Recognition of a bacterial nucleotidyltransferase by an antibody Fv

The surface that the antibody covered on this bacterial nucleotidyltransferase centered on a helix with exposed aliphatic and charged side chains. It extended over the preceding loop, a short piece of strand and a further stretch of helix and loop. All structures and effects on binding described here were computed, and however reasonable they seem, none was measured.

Target sequence: MERIPVDRLVEICRAHGTKSVALFGSVVRGDAGPDSDIDVLVEFGRPVGLLALVRLERELSEAMGRDVDLLTSDAISPHLRDEILRSRQVVYEATG

Starting Fv: VH: DVQLQESGPGLVKPSQSLSLTCSVTGYSITEDFLWNWIRQFPGNKLEWMGYIYYDGTTRYNPSLKNRVSITRDTSKNQFFLKLNSVTAEDTARYYCTRMDDESSYWGQGTLVTVSA VL: DIVMTQSQKFMSTSVGDRVSITCKASQNINTNLAWYQQKPGQSPKLLIYSASNRYTGVPDRFTGSGSGTDFTLTINNMKSEDLADYFCQQVSQKDSTFGAGTKLELK

In silico complex, binder last:
């Protein structure tokens, strides 16, 4: 996995009420360049709308110094769902 | 009170670019929120075209991203739509909106007809 | 793209009726759904956000329900000012999408 400050990423996501955080895409595969987007999959502990999603995405992008592409599990294209869920690296999950 | 008003040419020829202005009063477009363009086709279908976020970053509908751009002039509290290479299928009423998760504000909309 | 389907394009109703308008999402959107009312010559106005929360100033005869893929807007004690087009919108993705709308008409 690329040198991503995962502890900081998780800290920001938790502050926004997420219950799980995963990385996926080129960052996980190891074929990302230094300017590649960071693909992040989150699940929120509460219902959130579009503005809340965009706020978290922008805060992550500023903290990472790279663009973050933030998805929720229900927003994954059905065509890509199995690949993303199979290949993801979970970096935080709230305890049940 | 936040008010949004669309302006621009009502008639555009095919293959040209559509350019619209949203003038905002009562709230700064640099303070918060998503500032969107949404269009409504004949037959009433609504399509989200894209937004400019208060920090100036943009996101576009993937079906339109190669043709659409959204910019702003923060000194005039305005944001703009440009849609390139228009066809008759781009004939619609164009709205600018401010959205958050618990409210939305819409302009009156402006009709743009694409015709030879 | 999440496809939002409003299967009834037109609904005939009478003043005083209870009317239910349905919206179906092509995938789970939890409660990330809004309902809009649009009267002739006007822009859409928000009625319901988060599937069931009435927006400020919306009469309590309007109720939203549902989660996941199946959603309903119900108008109890239909009034003549409620004759309008009604649209659902998913806000689960950054690429938001709308239903095609349902027009309420008098019988």
């Amino acid at each position: 996995m690329e040198r991503i400050p995962v502890d900081r990423l998780v800290e920001i996501c938790r502050a926004h009420g997420t219950k799980s955080v995963a990385l996926f895409g080129s960052v996980v595969r190891g074929d990302a360049g230094p300017d590649s987007d960071i693909d992040v999959l989150v699940e929120f502990g509460r219902p959130v709308g579009l503005l809340a999603l965009v706020r978290l995405e922008r805060e992550l992008s500023e903290a990472m110094g790279r663009d973050v592409d933030l998805l929720t599990s229900d927003a994954i294209s059905p065509h890509l769902r199995d690949e993303i869920l199979r290949s993801r690296q979970v970096v935080y999950e709230a305890t049940g | 009170d936040v008010q949004l008003q669309e302006s621009g040419p009502g008639l555009v020829k095919p293959s040209q670019s559509l350019s619209l202005t949203c003038s905002v009063t009562g709230y700064s477009i640099t303070e918060d929120f998503l500032w969107n363009w949404i269009r409504q086709f004949p037959g009433n279908k609504l399509e989200w075209m894209g937004y400019i976020y208060y920090d100036g970053t943009t996101r576009y509908n993937p079906s339109l991203k190669n043709r659409v751009s959204i910019t702003r002039d923060t000194s005039k509290n305005q944001f703009f739509l440009k849609l390139n290479s228009v066809t008759a299928e781009d004939t619609a009423r164009y709205y600018c909106t401010r959205m958050d998760d618990e409210s939305s504000y819409w302009g009156q909309g402006t009709l743009v007809t694409v015709s030879a | 793209d999440i496809v939002m389907t409003q299967s009834q394009k037109f609904m005939s109703t009478s003043v005083g009726d209870r009317v239910s308008i349905t919206c179906k999402a092509s995938q789970n959107i939890n409660t990330n759904l809004a309902w809009y009312q649009q009267k002739p010559g006007q822009s859409p106005k928000l009625l319901i956000y988060s599937a069931s929360n009435r927006y400020t100033g919306v009469p309590d005869r309007f109720t939203g329900s549902g989660s996941g893929t199946d959603f309903t807007l119900t108008i109890n004690n239909m009034k003549s000012e409620d004759l309008a087009d009604y649209f659902c919108q998913q806000v689960s993705q950054k690429d938001s999408t709308f239903g095609a709308g349902t027009k309420l008409e008098l019988k």

Residues are numbered sequentially along each chain, without an antibody numbering scheme. In the starting model, the heavy chain covered target L50, L51 and V54 and paired aspartates with target R55 and R58. The light chain reached target E57, D69 and the segment from D74 to P78. Each step was made on the best design so far and compared with it.

Step 1. Heavy Y53F and T57Y were introduced together in CDR-H2. The tyrosine had rested against target V54 and R58, and the threonine had touched and hydrogen-bonded to that arginine. The calculation had no real preference, and the starting design was retained. Heavy F53 spread onto target L51 and R55, while heavy Y57 touched target R58 without the hydrogen bond. Polar contacts also shifted along the light chain, so gains and losses may have canceled.

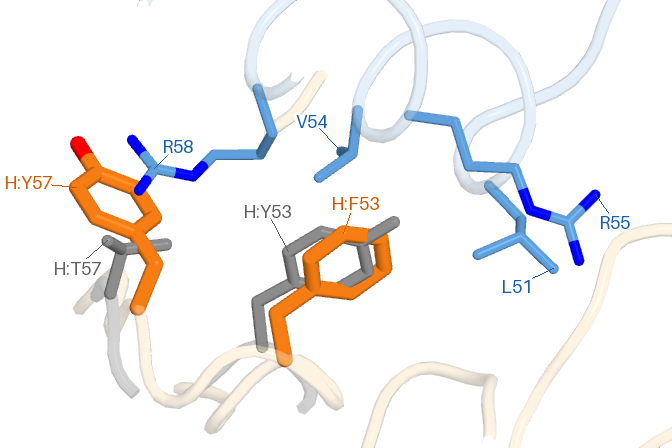
Heavy Y53F and T57Y beside target L51, V54, R55 and R58, with old side chains in gray, new ones in orange and target residues in blue. Throughout, dashed lines are the polar contacts of just the one model drawn; the description keeps to bonds found in a majority of the models.

Step 2. Heavy M99L was combined with light S92A, one in each CDR3. The methionine had made no consistent contact with the target, and the serine had only grazed target L53 and A75. The pair was favored by the calculation and carried forward. Heavy L99 also stayed clear of the target, and light A92 lay loosely beside target T72, D74 and A75. These contacts did not explain the gain, which may have come from the shaping of the loops.

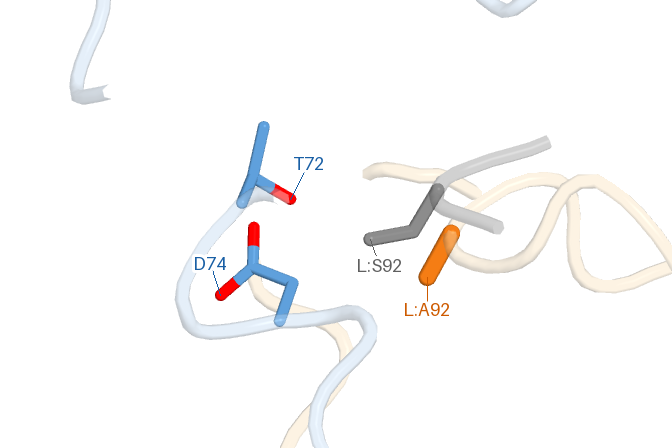
Light S92A near target T72 and D74.

Step 3. The substitution heavy Y54K replaced a CDR-H2 tyrosine that had no lasting contact with the target. The calculation favored it, and this became the best design so far. The lysine found no partner either, and heavy F33 lost its contact with target L51. A flexible, charged side chain may have suited this position beside acidic heavy D55, but no direct interaction accounted for the result.

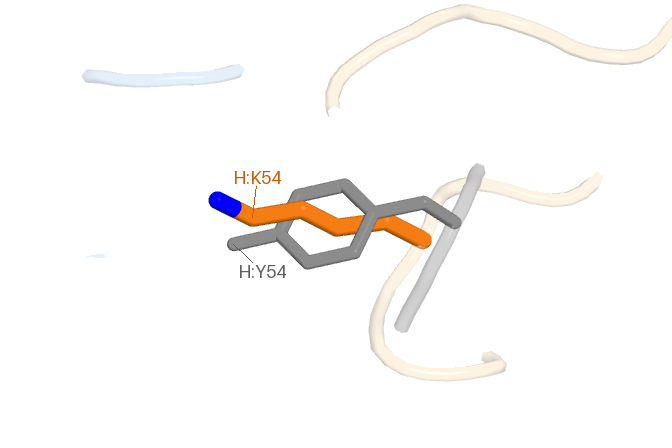
Heavy Y54K, with no target residue close enough to be drawn.

Step 4. Light A92S restored the original serine, replacing an alanine that now lay against target D74. The change was neutral in the calculation, so the alanine stayed. The serine brushed target L53, T72, D74 and A75, and light N32 lost a hydrogen bond to target D74. Either small residue evidently fitted, which suggested that heavy M99L had mattered more in step 2, although it was never tested alone.

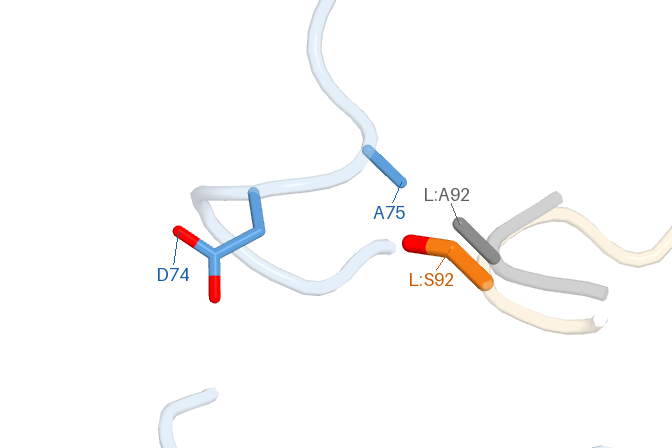
Light A92S near target D74 and A75.

Step 5. Heavy T57S was paired with light V91L. The threonine had been hydrogen-bonded to target R58, and the CDR-L3 valine had sat against target L50. This combination was favored by the calculation, and both substitutions were kept. The serine preserved the bond and the leucine still met target L50, now joined by light K94, while heavy Y53 reached target L51. Light N32 released target D74, and light K94 left target L53. A closer fit around the exposed leucines was a plausible cause, though the two substitutions were not separated.

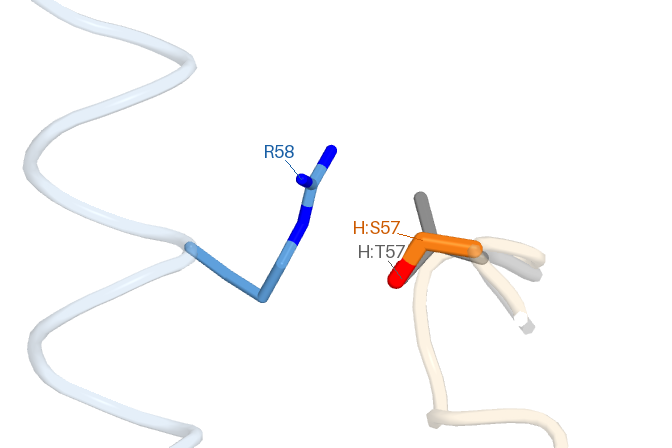
Heavy T57S beside target R58.

Step 6. Heavy G56D and light D95E altered two residues that had no regular partner on the target. The calculation neither favored nor disfavored them, and they were dropped. Both new side chains stayed out of contact. Elsewhere, heavy R59 formed a salt bridge with target E57 and heavy D55 settled against target R58, but heavy Y53 left target L51. These rearrangements apparently brought no net benefit.

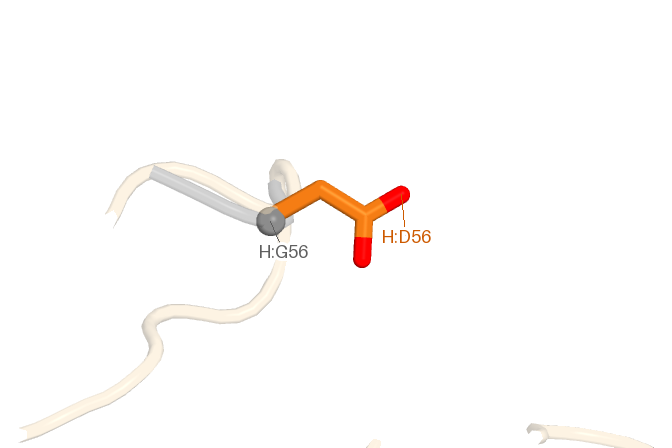
Heavy G56D, with no target residue near enough to appear.

Step 7. Heavy D55R reversed the charge of a CDR-H2 residue that had formed a salt bridge with target R58. It was disfavored by the calculation and discarded. The new arginine paired with target E62 instead, and heavy S57 lost its hydrogen bond to target R58. One salt bridge was thus no replacement for another, probably because the aspartate had also held target R58 in position for the serine.

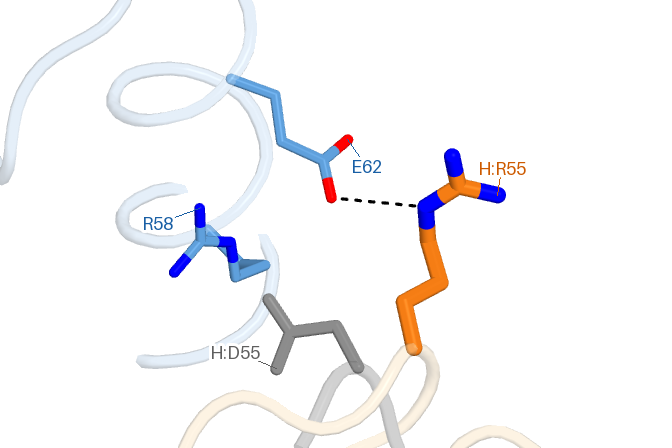
Heavy D55R with target R58 and E62.

Step 8. Heavy S57T was tested with light Y55A. The serine had hydrogen-bonded to target R58, whereas the CDR-L2 tyrosine had not engaged the target. The computed result was about level, leaving the best design so far unchanged. The threonine touched target R58 without the bond, the alanine made no contact, and light N32 took over from light N30 as the partner of target D74. Tolerance of threonine hinted that light V91L had contributed more in step 5.

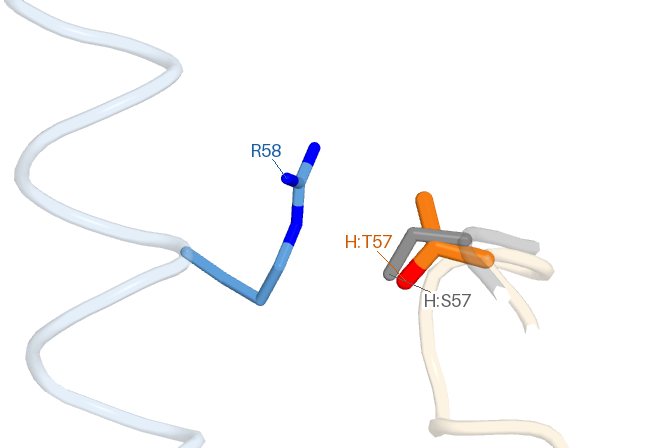
Heavy S57T next to target R58.

Step 9. Light Q27T and N28E changed adjacent residues of CDR-L1. The glutamine had hydrogen-bonded to the backbone of target D74 and I76 and leaned on target P78, while the asparagine had skimmed target D74. The calculation was indifferent, and neither was adopted. The threonine kept the contacts with target I76 and P78, and the glutamate only brushed target D74 and A75. The lost backbone bond seemed to be dispensable.

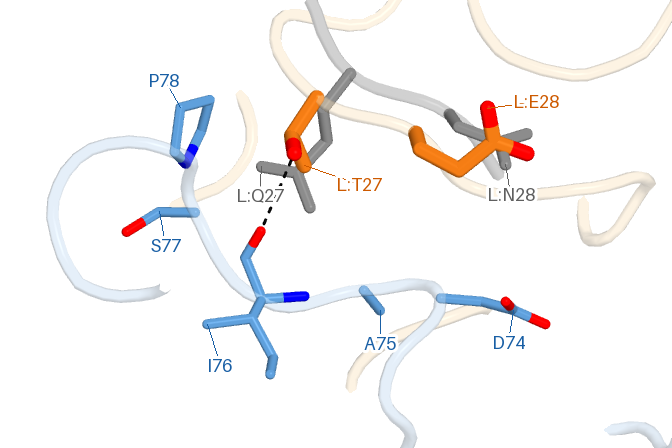
Light Q27T and N28E along target D74, A75, I76, S77 and P78.

Step 10. Light A92S returned, this time with light Q93H. The alanine had been in faint contact with target A75, and the glutamine had rested on that residue and bonded to its backbone. No clear difference emerged from the calculation, and the pair was set aside. The histidine stayed against target A75 without the bond, and the serine remained marginal. A new hydrogen bond from light N28 to target D74 may have compensated.

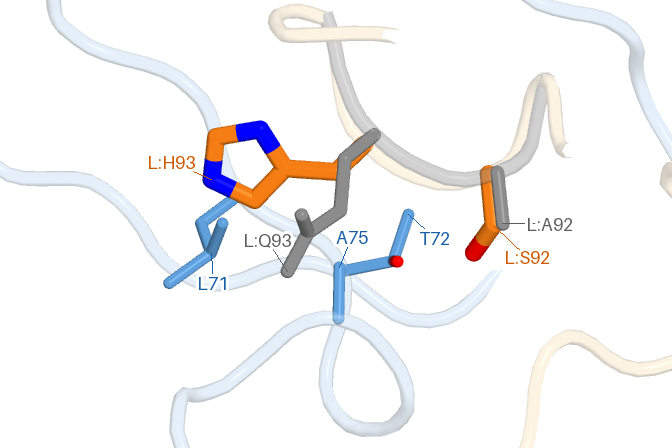
Light Q93H and A92S near target L71, T72 and A75.

Step 11. Heavy Y51F removed the hydroxyl from a CDR-H2 ring that had lain against target V54. The two versions fared alike in the calculation, and tyrosine was retained. Phenylalanine made the same contact, implying that the ring did the work against this nonpolar side chain.

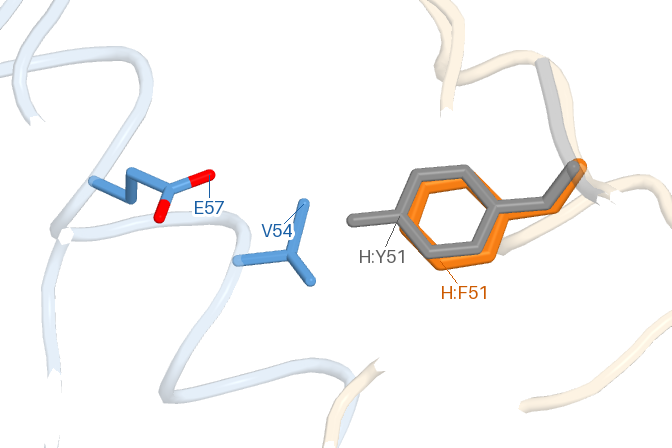
Heavy Y51F beside target V54 and E57.

Step 12. Heavy D32Q and light N32I changed both CDR1 loops. The aspartate had formed a salt bridge with target R55, and the asparagine had just reached target V48 and G49. The calculation disfavored the pair, which was not kept. The glutamine scarcely met the target, while the isoleucine settled on target P47, V48 and G49. Other contacts formed nearby, but heavy Y53 and D101 left target L51, and heavy D101 lost its bond to the backbone of target A52. The polar losses probably outweighed the added nonpolar contact, though neither substitution was isolated.

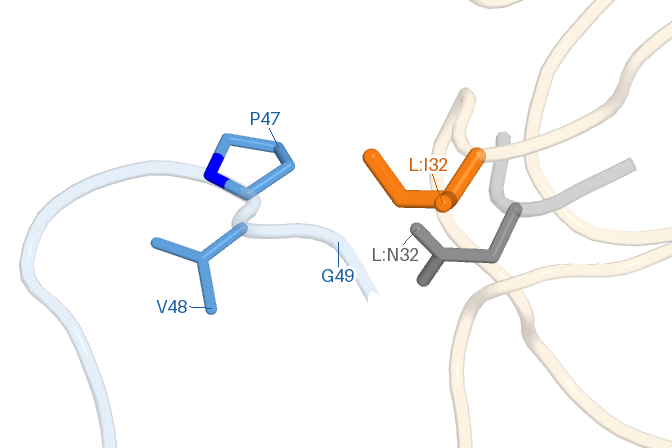
Light N32I beside target P47, V48 and G49.

Step 13. Heavy Y53L was combined with heavy S57A. The tyrosine had spanned target L51, V54, R55 and R58, and the serine had hydrogen-bonded to the last of these. Together they were disfavored by the calculation and abandoned. The leucine reached only target V54 and R58, the alanine could not supply the bond, and heavy Y51 came away from target V54. Since that bond had been lost without penalty in steps 1 and 8, reduced coverage of the helix was the likelier cause.

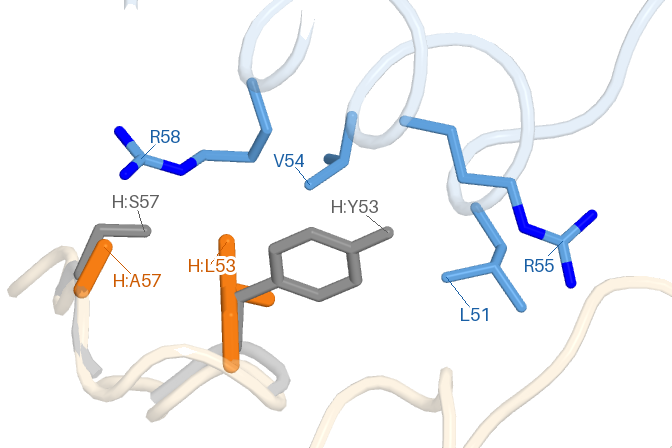
Heavy Y53L and S57A facing target L51, V54, R55 and R58.

Step 14. Light Q27L placed a nonpolar side chain where glutamine had bonded to the backbone of target D74 and I76 and touched target P78. The computed outcome hardly moved, so glutamine remained. The leucine gave up the bonds and lay against target S77 and P78. As in step 9, contact with the proline survived, and this edge of the site appeared to accept varied chemistry.

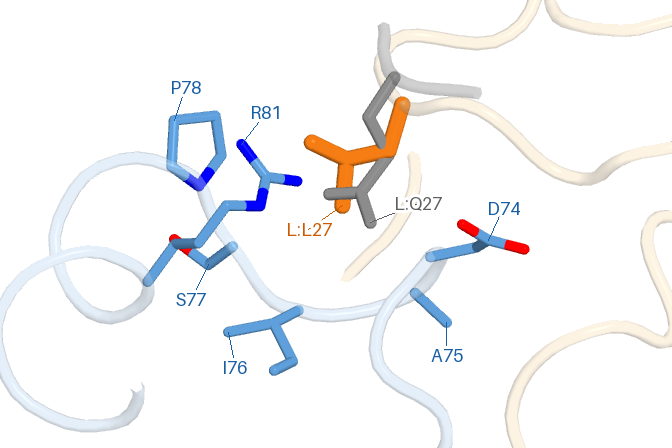
Light Q27L near target D74, A75, I76, S77, P78 and R81.

Step 15. Light N32Q lengthened a side chain that had only skirted target V48 and G49. The calculation treated it as equivalent, and it was not taken forward. The glutamine formed a hydrogen bond to the backbone of target V48. Such a bond may have been worth little more than the bonds to water that it replaced.

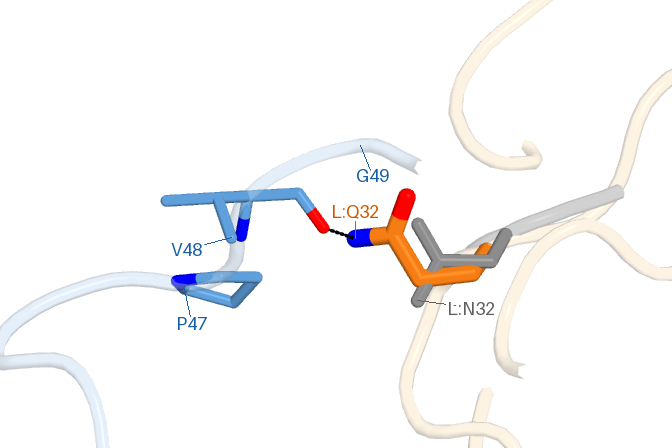
Light N32Q beside target P47, V48 and G49.

Step 16. Heavy D100Y put an aromatic ring in CDR-H3, where the aspartate had made only glancing contact with target L51. This substitution was disfavored by the calculation, and the aspartate stayed. The tyrosine did lie against target L51, but heavy Y53 and D101 lost that contact, and heavy D101 no longer bonded to the backbone of target A52. The ring seemed to displace better-placed neighbors.

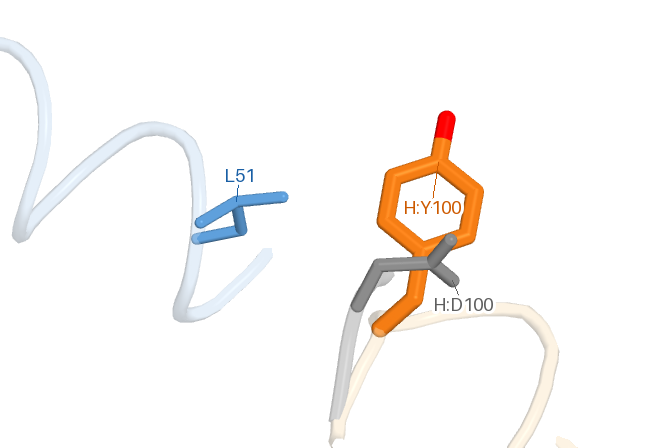
Heavy D100Y beside target L51.

Step 17. Heavy D55L and light N30T replaced the salt-bridge partner of target R58 and a hydrogen-bond partner of target D74. The calculation disfavored this design, and it went no further. The leucine merely grazed target E62, the threonine touched target D74 without bonding, and heavy S57 again lost its bond to target R58. The resemblance to step 7 pointed to the missing aspartate, although light N30T may have contributed.

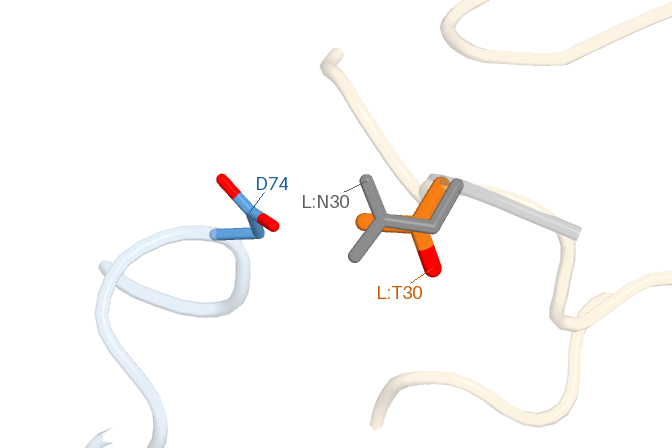
Light N30T next to target D74.

Step 18. Heavy Y53W was paired with light Q93E. The tyrosine had covered target L51, V54, R55 and R58, and the glutamine had bonded to the backbone of target A75. The pair was disfavored by the calculation and left behind. Tryptophan missed target L51, and glutamate only brushed target L50 and A75. Heavy Y51 left target V54, while heavy D101 lost its contacts with target L51 and A52. The larger ring may have disturbed the fit, or the added charge may have been unwelcome near target D74.

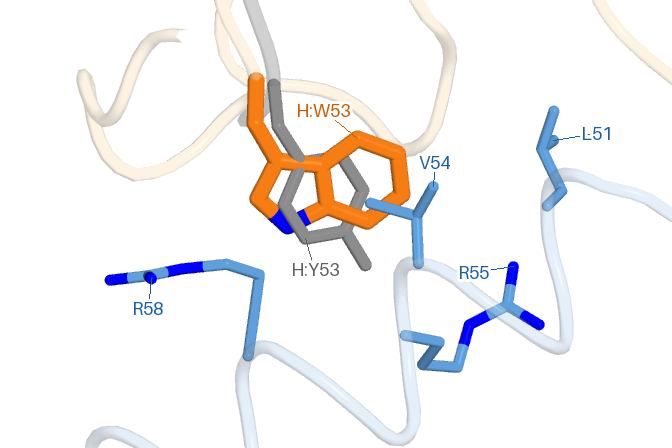
Heavy Y53W facing target L51, V54, R55 and R58.

The best design overall was that of step 5, carrying heavy Y54K, T57S and M99L with light V91L and S92A. The calculation favored it over the start by a large margin, and its interface was predicted with confidence.

Final Fv: VH: DVQLQESGPGLVKPSQSLSLTCSVTGYSITEDFLWNWIRQFPGNKLEWMGYIYKDGSTRYNPSLKNRVSITRDTSKNQFFLKLNSVTAEDTARYYCTRLDDESSYWGQGTLVTVSA VL: DIVMTQSQKFMSTSVGDRVSITCKASQNINTNLAWYQQKPGQSPKLLIYSASNRYTGVPDRFTGSGSGTDFTLTINNMKSEDLADYFCQQLAQKDSTFGAGTKLELK

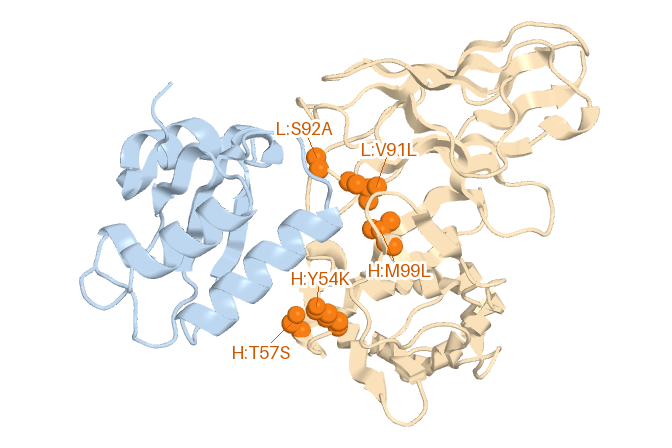
The final complex, with the target in pale blue, the binder in pale orange and side chains that differ from the start as orange spheres.

The predictions favored a nonpolar cover for target L50, L51 and V54, supplied by heavy L34, light L91 and rings at heavy 51 and 53. Tyrosine or phenylalanine served at either ring position, whereas leucine and tryptophan at heavy 53 appeared only in disfavored pairs. Around this core, the preferred designs kept acidic heavy D32 and D55 opposite target R55 and R58. Heavy D101 bonded to the backbone of target L50, L51 and A52, and light K94 paired with target E57 and D69, although neither was itself varied.

Light 27, 32 and 92 and heavy 57 were more permissive, and extra peripheral contacts brought no evident predicted gain. The calculations argued against removing the acidic partners of the target arginines, adding bulk at heavy 100, or otherwise loosening the hold of heavy D101 on the start of the helix. The favored steps preserved these contacts while changing residues beside or behind them.